# Reading a minibinder's interface with a nuclear transport factor 2 family protein

The starting design was a 64-residue minibinder that laid two helices against its target, a nuclear transport factor 2 family protein from Bacillota. All structures and binding outcomes here were predicted by computer, and none was measured.

Target sequence: MTAIEKYVEAMENKDYAGLANLFSPDGIINDYCTNSAAQNEYHIYGREAINMFFRNKFGFRKYSILDGEVVNSTQAEFIANFGGYNIMAIATVREVTEDGLIKRLTVRPK

Starting design: NPFDGLSKEEREELIEILSDLVFALVKLHQVLEENKGSEKIDKMYEKSKEGMKISFEIMELLQQ

Computed backbone of the complex, before any changes:
């Protein structure tokens, strides 16, 4: 499975630990798909921070994704659902390590 | 459950407050990571991680 395919699978399963482990220890997410006007973006530095960010979203914010579709080797589209509020999103793997871990991933509104 | 006297609505409100705190600590991590390289910054980073872990523990209790 490609890195972006593994990302979608972990997101669909709400597996925040497995999701974080797809990233290198210094992996980065740039997330521009927030449900808050006061919070336009998140820049999440490191596997441990990624773990806690998604633990919070999946566990306590009713966050899920719907209709995940890998559209090429580095990109997937999905619906980000925040307890009934939906945003169309595109995740892009920007960089991978030599051993196939994600070094940087961005999420933008479609 | 030490919060047995709290209504469901009160517990949900407390969870939202703590969950917002976790997101704020994620923002703090962003700033600290962008300025890392000092012992003081490293200590603040570790304290913010502890804050998130404690927040999760409290939220899990509120959900019981």
């Amino acid at each position: 499975m490609t890195a972006i395919e593994k990302y979608v699978e972990a997101m669909e399963n709400k597996d925040y630990a497995g999701l974080a482990n797809l990233f290198s220890p210094d992996g980065i997410i740039n997330d521009y798909c927030t449900n808050s006007a006061a919070q336009n973006e998140y820049h999440i530095y490191g596997r441990e921070a990624i773990n806690m960010f998604f633990r919070n979203k999946f566990g306590f914010r009713k966050y899920s994704i719907l209709d995940g579709e890998v559209v090429n080797s580095t990109q997937a589209e999905f619906i980000a659902n925040f307890g009934g509020y939906n945003i169309m999103a595109i995740a892009t793997v920007r960089e991978v390590t030599e051993d196939g871990l994600i070094k940087r991933l961005t999420v933008r509104p479609k | 459950n030490p919060f047995d006297g709290l209504s469901k609505e009160e517990r949900e409100e407390l969870i939202e407050i703590l969950s917002d705190l976790v997101f704020a600590l994620v923002k703090l991590h962003q700033v600290l990571e962008e300025n890392k390289g000092s012992e003081k910054i490293d200590k603040m980073y570790e304290k913010s991680k502890e804050g998130m872990k404690i927040s999760f523990e409290i939220m899990e209790l509120l959900q019981q």

The binder's first helix ran from target Phe60 and the loop residue Arg61, past Asn56 and Phe53, to the target strand spanning Tyr42 to Tyr45. Its second helix followed the target's helical surface from Glu48 to Phe60. Each variant was built on the template, meaning the best design so far, and compared with it.

## Variant 1

With p.Val22Thr/p.Gln63Gly adopted, the target was predicted to be held far more weakly. Binder Thr22 still rested against target Asn56, but brought a hydroxyl where valine had a methyl. Glycine at binder position 63 gave up the contact with target Phe60 and may also have loosened the second helix.

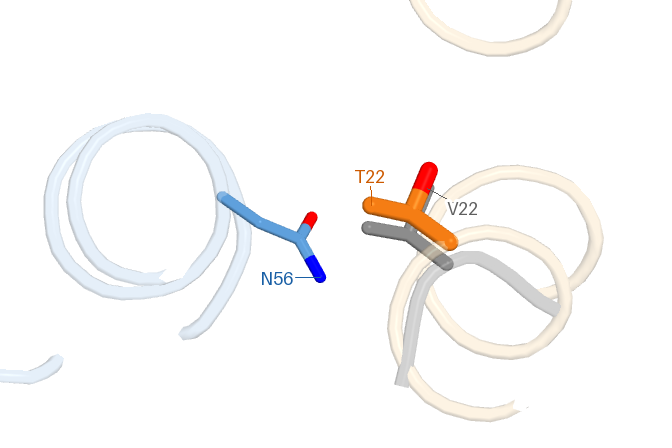
The p.Val22Thr site, with the old side chain in gray, the new one in orange and target Asn56 in blue. Only one of the repeated predictions is pictured each time, with dashes for its possible hydrogen bonds; the description keeps to bonds found in a majority of the models.

## Variant 2

Once p.Val22Gly/p.Val26Ala/p.Glu60Arg was introduced, the modelled interaction weakened greatly, and the binder could not be placed reliably. The valines had covered target Asn56, Tyr42 and Phe53, while binder Glu60 had paired with target Arg55. Lost nonpolar surface and a reversed charge were both plausible causes.

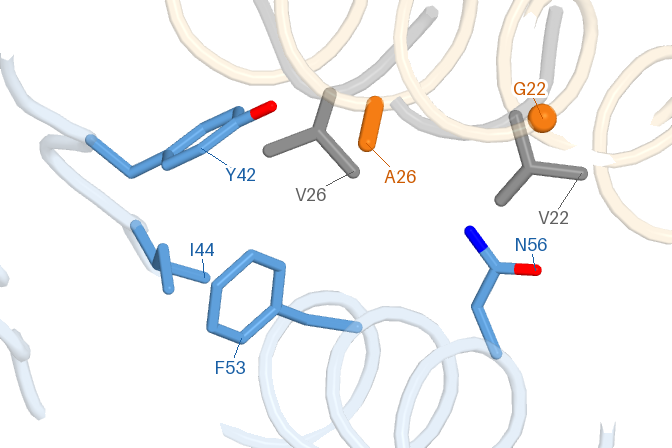
The p.Val26Ala/p.Val22Gly sites, overlaid on the template's pose, with target Tyr42, Ile44, Phe53 and Asn56.

## Variant 3

Applied to the template, p.Glu33Asp/p.Phe56Tyr/p.Gln63Asn was predicted to be highly detrimental to binding. The binder's shorter Asp33 and Asn63 no longer reached target Tyr45 and Phe60, respectively. Binder Tyr56 hydrogen-bonded to the backbone of target Met52, replacing phenylalanine's packing against that residue.

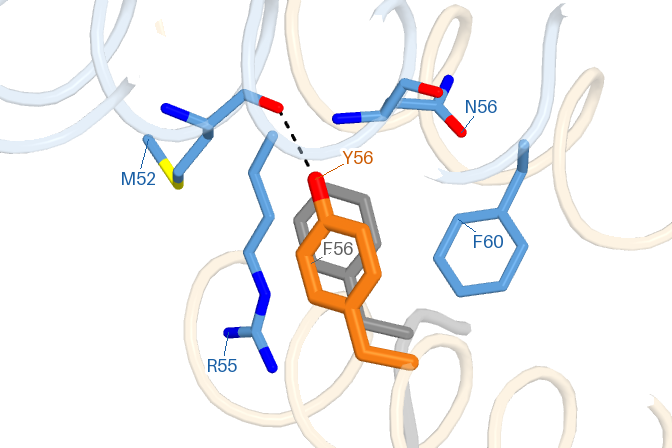
The p.Phe56Tyr site among target Met52, Arg55, Asn56 and Phe60.

## Variant 4

The pair p.Glu33Asp/p.Phe56Tyr rendered the binder far less potent in the prediction. Both positions changed contacts as in variant 3, so the large loss did not require a substitution at binder Gln63. Burying a hydroxyl may have cost more than its hydrogen bond repaid, although the lost contact with target Tyr45 could also have mattered.

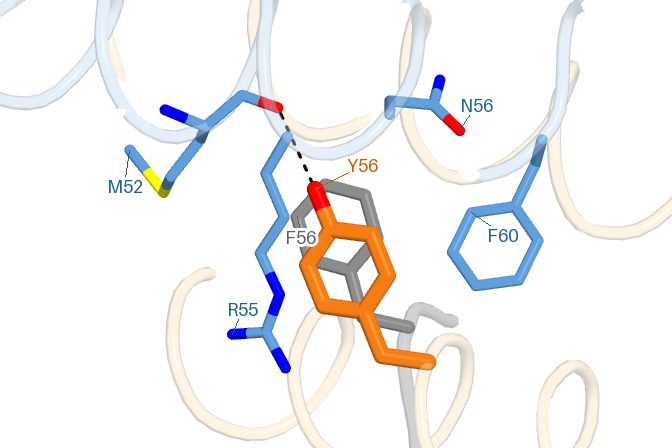
A close view of p.Phe56Tyr with target Met52, Arg55, Asn56 and Phe60.

## Variant 5

When p.Glu16Lys/p.Ser19Tyr/p.Phe23Ala was made, computed binding fell sharply, leaving no dependable arrangement of the complex. Binder Ser19 had hydrogen-bonded to target Asn56 and Arg61, and binder Phe23 had spanned the target from Tyr42 to Arg61. Tyrosine may have crowded the first site while alanine emptied the second, and lysine added positive charge near the target arginine.

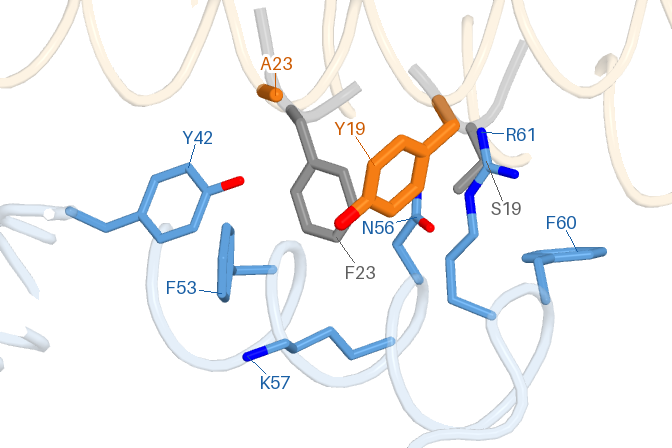
The p.Ser19Tyr/p.Phe23Ala sites with target Tyr42, Phe53, Asn56 and Arg61.

## Variant 6

The p.Glu34Asp/p.Lys49Gln variant was expected to bind about as well as the template, which was retained. Binder Asp34 lost hold of target Tyr45, while binder Gln49 stayed against target Met52 without lysine's salt bridge to target Glu48. Neither lost interaction seemed essential, perhaps because water competes well for such polar groups.

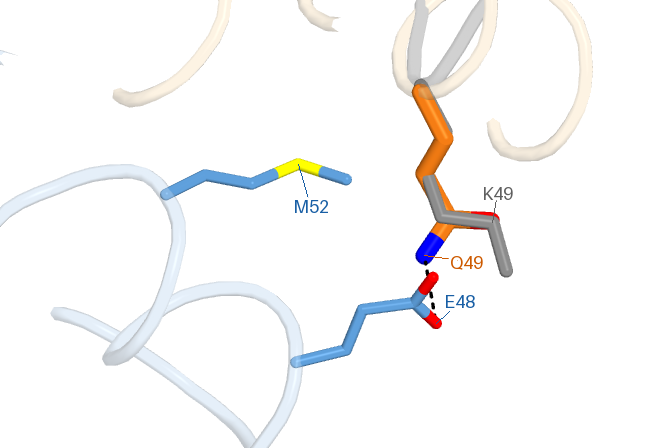
The p.Lys49Gln site beside target Glu48 and Met52.

## Variant 7

With p.Phe23Asp/p.Glu60Trp in place, the target was predicted to be held about equally tightly, and the template stayed. Binder Asp23 exchanged broad aromatic packing for hydrogen bonds to target Tyr42 and Asn56 and a salt bridge to target Arg61, which may have compensated for the missing ring. Binder Trp60 lost the pairing with target Arg55 and only grazed target Phe60.

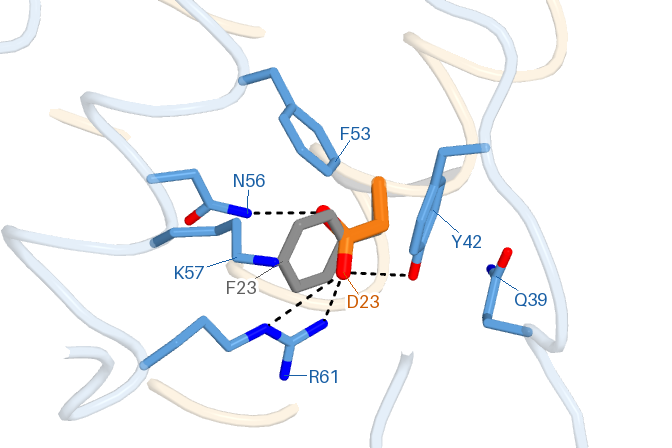
The p.Phe23Asp site with target Tyr42, Phe53, Asn56 and Arg61.

## Variant 8

After p.Gln30His/p.Met59Ser was introduced, the computed interaction weakened severely, and no trustworthy placement emerged. Binder Gln30 had hydrogen-bonded to the backbone of target His43, a geometry that the stiffer histidine might not reproduce. At the other end of the interface, serine was probably too small to replace binder Met59 against target Phe60.

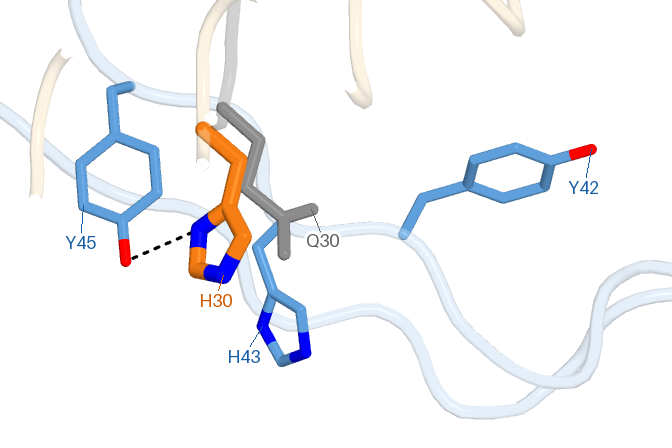
The p.Gln30His site alongside target Tyr42, His43 and Tyr45.

## Variant 9

On this template, p.His29Asn/p.Glu60Pro was predicted to be detrimental to binding. Binder His29 had only brushed target Ala49, and asparagine made no lasting contact. Proline removed the salt bridge to target Arg55 and, lacking a backbone amide hydrogen, may have disturbed the binder's second helix.

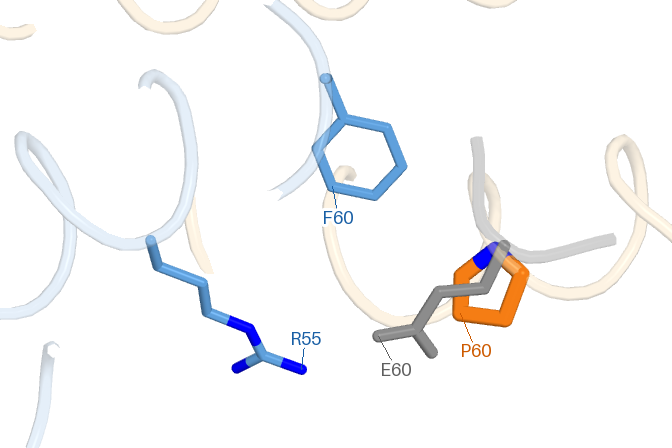
The p.Glu60Pro site near target Arg55 and Phe60.

## Variant 10

The pair p.Gln30Glu/p.Lys49Leu rendered the binder far more potent in the model, and this variant became the template. Binder Glu30 kept glutamine's contacts with target His43 and Tyr45. Binder Leu49 lay against target Glu48 without a salt bridge.

Elsewhere, binder Val26 reached target Ile44, and the binder's own Tyr45 hydrogen-bonded to the backbone of target Tyr45, which binder Glu34 released. Leucine's nonpolar bulk and preference for helices may have improved the fit, but neither substitution was tested alone.

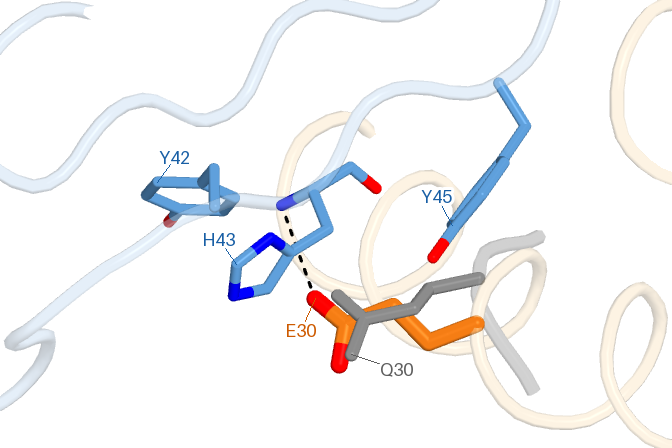
The p.Gln30Glu site alongside target Tyr42, His43 and Tyr45.

## Variant 11

When p.Glu16Gln/p.Ser19Asn/p.Leu49Asn was made, predicted binding dropped steeply, and the binder's position became uncertain. Binder residues 16 and 19 had both hydrogen-bonded to target Arg61, and a larger side chain at 19 may have upset that network. Binder Asn49 also replaced leucine with a polar residue less suited to a helix.

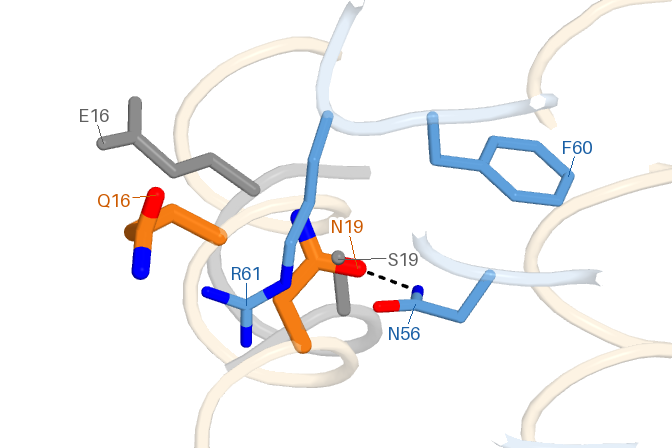
The p.Ser19Asn/p.Glu16Gln sites with target Asn56, Phe60 and Arg61.

## Variant 12

The p.Phe23Gln/p.Val26Phe/p.Leu49Phe variant was expected to bind less tightly than the template. Binder Gln23 hydrogen-bonded to target Tyr42 but surrendered most of the former ring's packing. Both new phenylalanines settled on target Ala49 and Met52, while binder Ser19 lost its side-chain bond to target Asn56. The added bulk may have shifted the first helix.

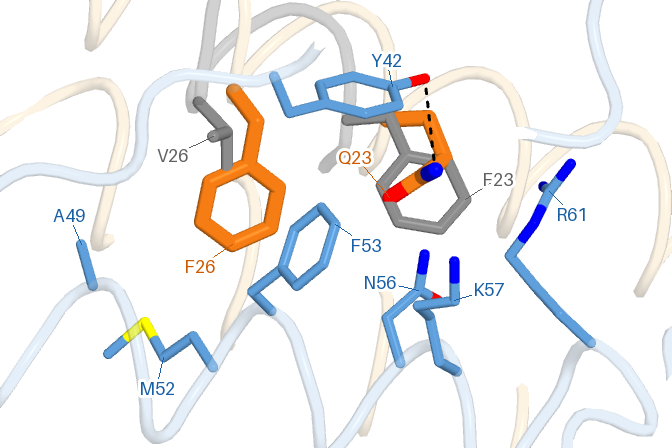
The p.Phe23Gln/p.Val26Phe sites with target Tyr42, Ala49, Met52, Phe53 and Arg61.

## Variant 13

With p.Asp20Trp/p.Leu49Asn adopted, the modelled hold on the target was much weaker. Binder Trp20 leaned on target Arg61 but could not supply aspartate's salt bridge, and binder Asn49 touched target Glu48 and Met52. New salt bridges formed elsewhere, so the contacts alone did not explain the size of the loss.

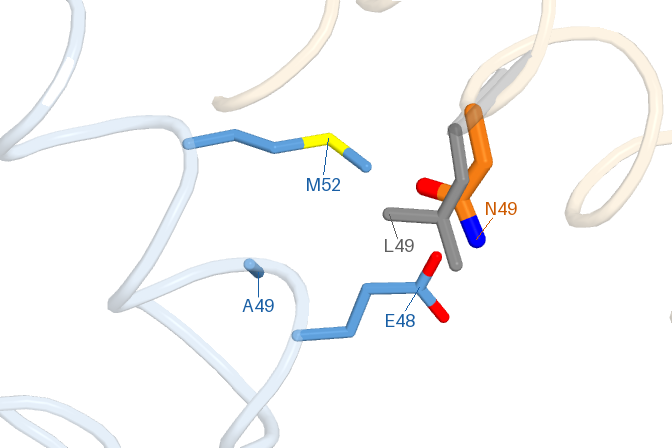
The p.Leu49Asn site beside target Glu48, Ala49 and Met52.

## Variant 14

Once p.Glu46Arg/p.Gln63Arg was introduced, the predicted interaction strengthened, and both substitutions entered the template. Binder Glu46 had sat near the similarly charged target Glu48. Arginine there made no stable contact, but probably relieved the repulsion.

Binder Arg63 kept the packing against target Phe60 and added a hydrogen bond to the backbone of target Gly59. Either substitution could have supplied the gain, which came even as binder Glu60 traded its salt bridge with target Arg55 for contact with target Phe60.

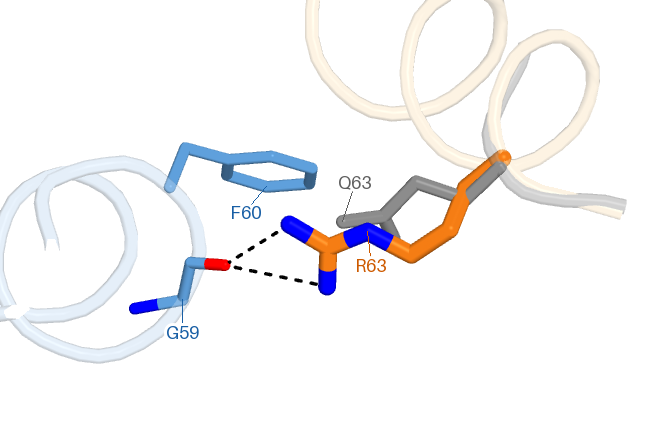
The p.Gln63Arg site beside target Gly59 and Phe60.

## Variant 15

Applied to the new template, p.Ser19Trp/p.Met59Trp was predicted to harm binding greatly. Binder Trp19 spread over target Phe53, Lys57, Phe60 and Arg61, and binder Trp59 covered target Gly59 and Phe60. However, serine's hydrogen bonds vanished, as did the salt bridge from binder Asp20 to target Arg61. Extra packing was apparently a poor exchange for that polar network.

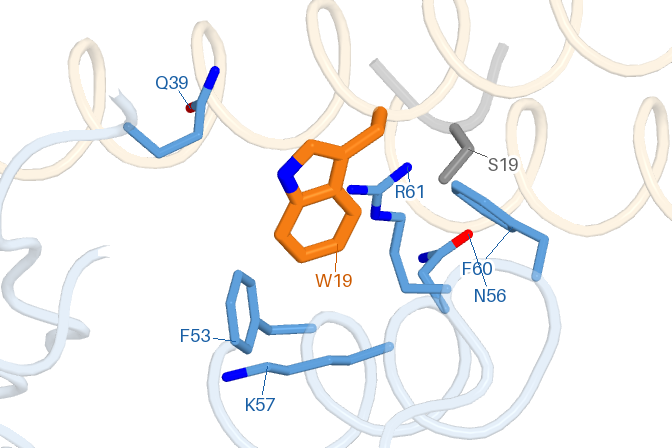
The p.Ser19Trp site among target Phe53, Asn56, Lys57, Phe60 and Arg61.

## Variant 16

The pair p.Leu49Met/p.Phe56Arg left the binder with much lower computed potency. Binder Met49 remained against target Glu48 and also reached target Ala49. Binder Arg56 lost the ring's contacts with target Asn56 and Phe60 and put positive charge beside target Arg55, making it the likelier cause.

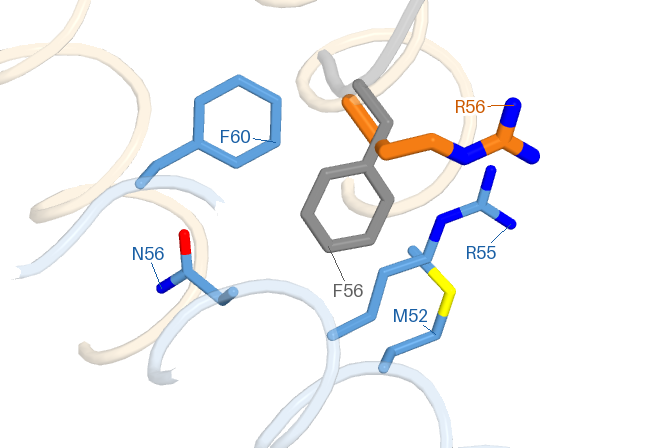
The p.Phe56Arg site among target Met52, Arg55, Asn56 and Phe60.

## Variant 17

When p.Phe56Tyr/p.Met59Ile was made, modelled binding went down sharply. Binder Ile59 still met target Phe60, whereas binder Tyr56 left it and hydrogen-bonded to the backbone of target Met52 and Asn56. Every variant with this tyrosine had fared badly, suggesting a preference for a nonpolar ring, although other substitutions always accompanied it.

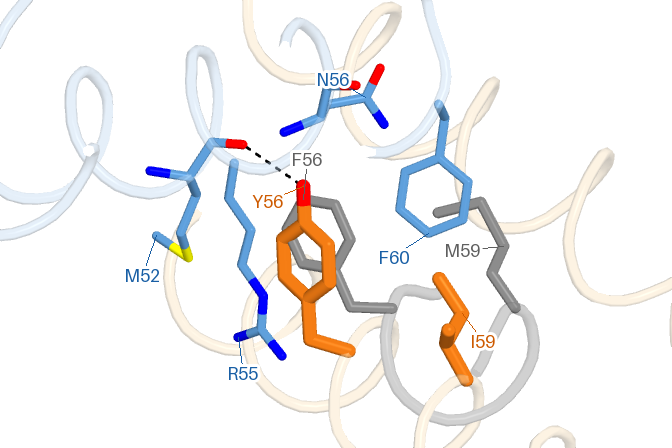
The p.Phe56Tyr/p.Met59Ile sites with target Met52, Arg55, Asn56 and Phe60.

## Variant 18

The p.Glu30Gln/p.Lys40Glu/p.Tyr45Ile variant was expected to bind more tightly than the template, and replaced it. The restored binder Gln30 kept the same strand contacts, and binder residue 40 had no lasting contact before or after. Binder Ile45 gave up tyrosine's bond to the target backbone.

Meanwhile, binder Val26 regained target Tyr42, and binder His29 and Glu34 engaged target Tyr45. The benefit may therefore have been indirect, arising from better seating of the first helix along the strand.

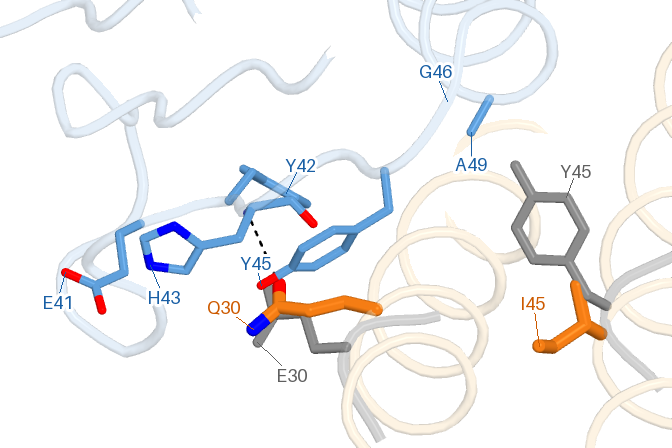
The p.Glu30Gln/p.Tyr45Ile sites with target Tyr42, His43, Tyr45 and Ala49.

## Variant 19

With p.Leu28Phe/p.Asp42Ser/p.Arg46Lys in place, the target was predicted to be held about as tightly as before, and the template was kept. None of these binder positions touched the target consistently in either design. Lysine, like arginine, avoided placing negative charge near target Glu48.

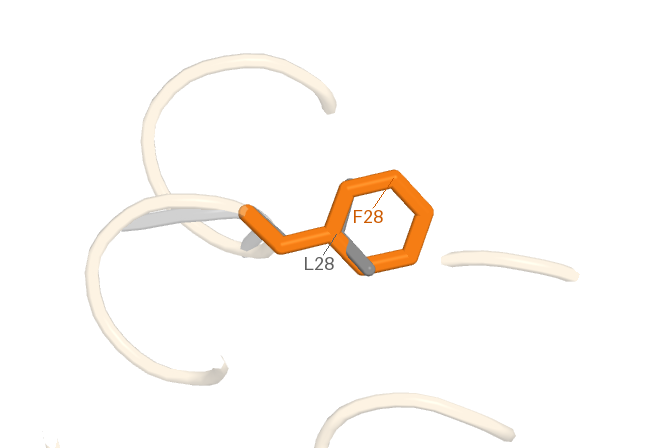
The p.Leu28Phe site, with no target residue near enough to be drawn.

## The resulting design and what the target favored

Variant 18 was the best design overall, with a confidently modelled interface and far better predicted binding than the start. It carried p.Lys40Glu/p.Tyr45Ile/p.Glu46Arg/p.Lys49Leu/p.Gln63Arg, position 30 having returned to glutamine.

Final design: NPFDGLSKEEREELIEILSDLVFALVKLHQVLEENKGSEEIDKMIRKSLEGMKISFEIMELLRQ

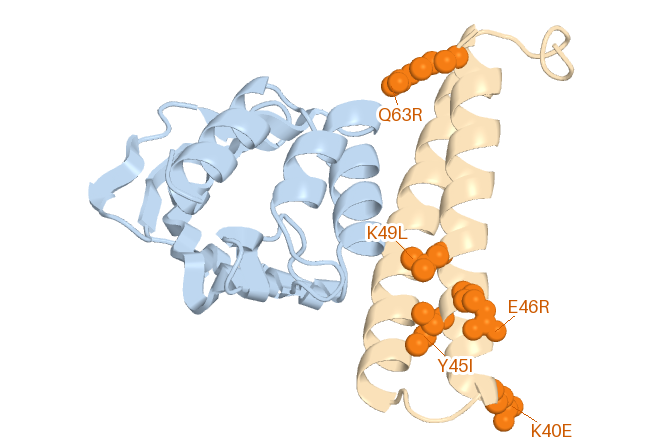
The whole final complex, with the target in pale blue, the binder in pale orange and side chains that differ from the start as orange spheres.

On the binder's first helix, the predictions favored a small, polar Ser19 and an acidic Asp20 facing target Asn56 and Arg61, followed by compact nonpolar side chains at 22 and 26. Binder Phe23 supplied broad packing, although an aspartate with polar partners was tolerated in one variant. Either glutamine or glutamate at binder position 30 could engage the backbone of target His43.

On the second helix, they favored leucine at 49 near target Ala49 and Met52, phenylalanine at 56 across the target helix, and methionine at 59 and arginine at 63 around target Phe60. Binder position 46 accepted either arginine or lysine near target Glu48.

Because substitutions came in groups, these preferences remained inferences. The predictions argued against enlarging binder Ser19, trimming the valines, placing asparagine at 49, adding a hydroxyl or charge at 56, or putting glycine or proline into the helices. New contacts did not reliably improve predicted binding when they displaced well-matched ones.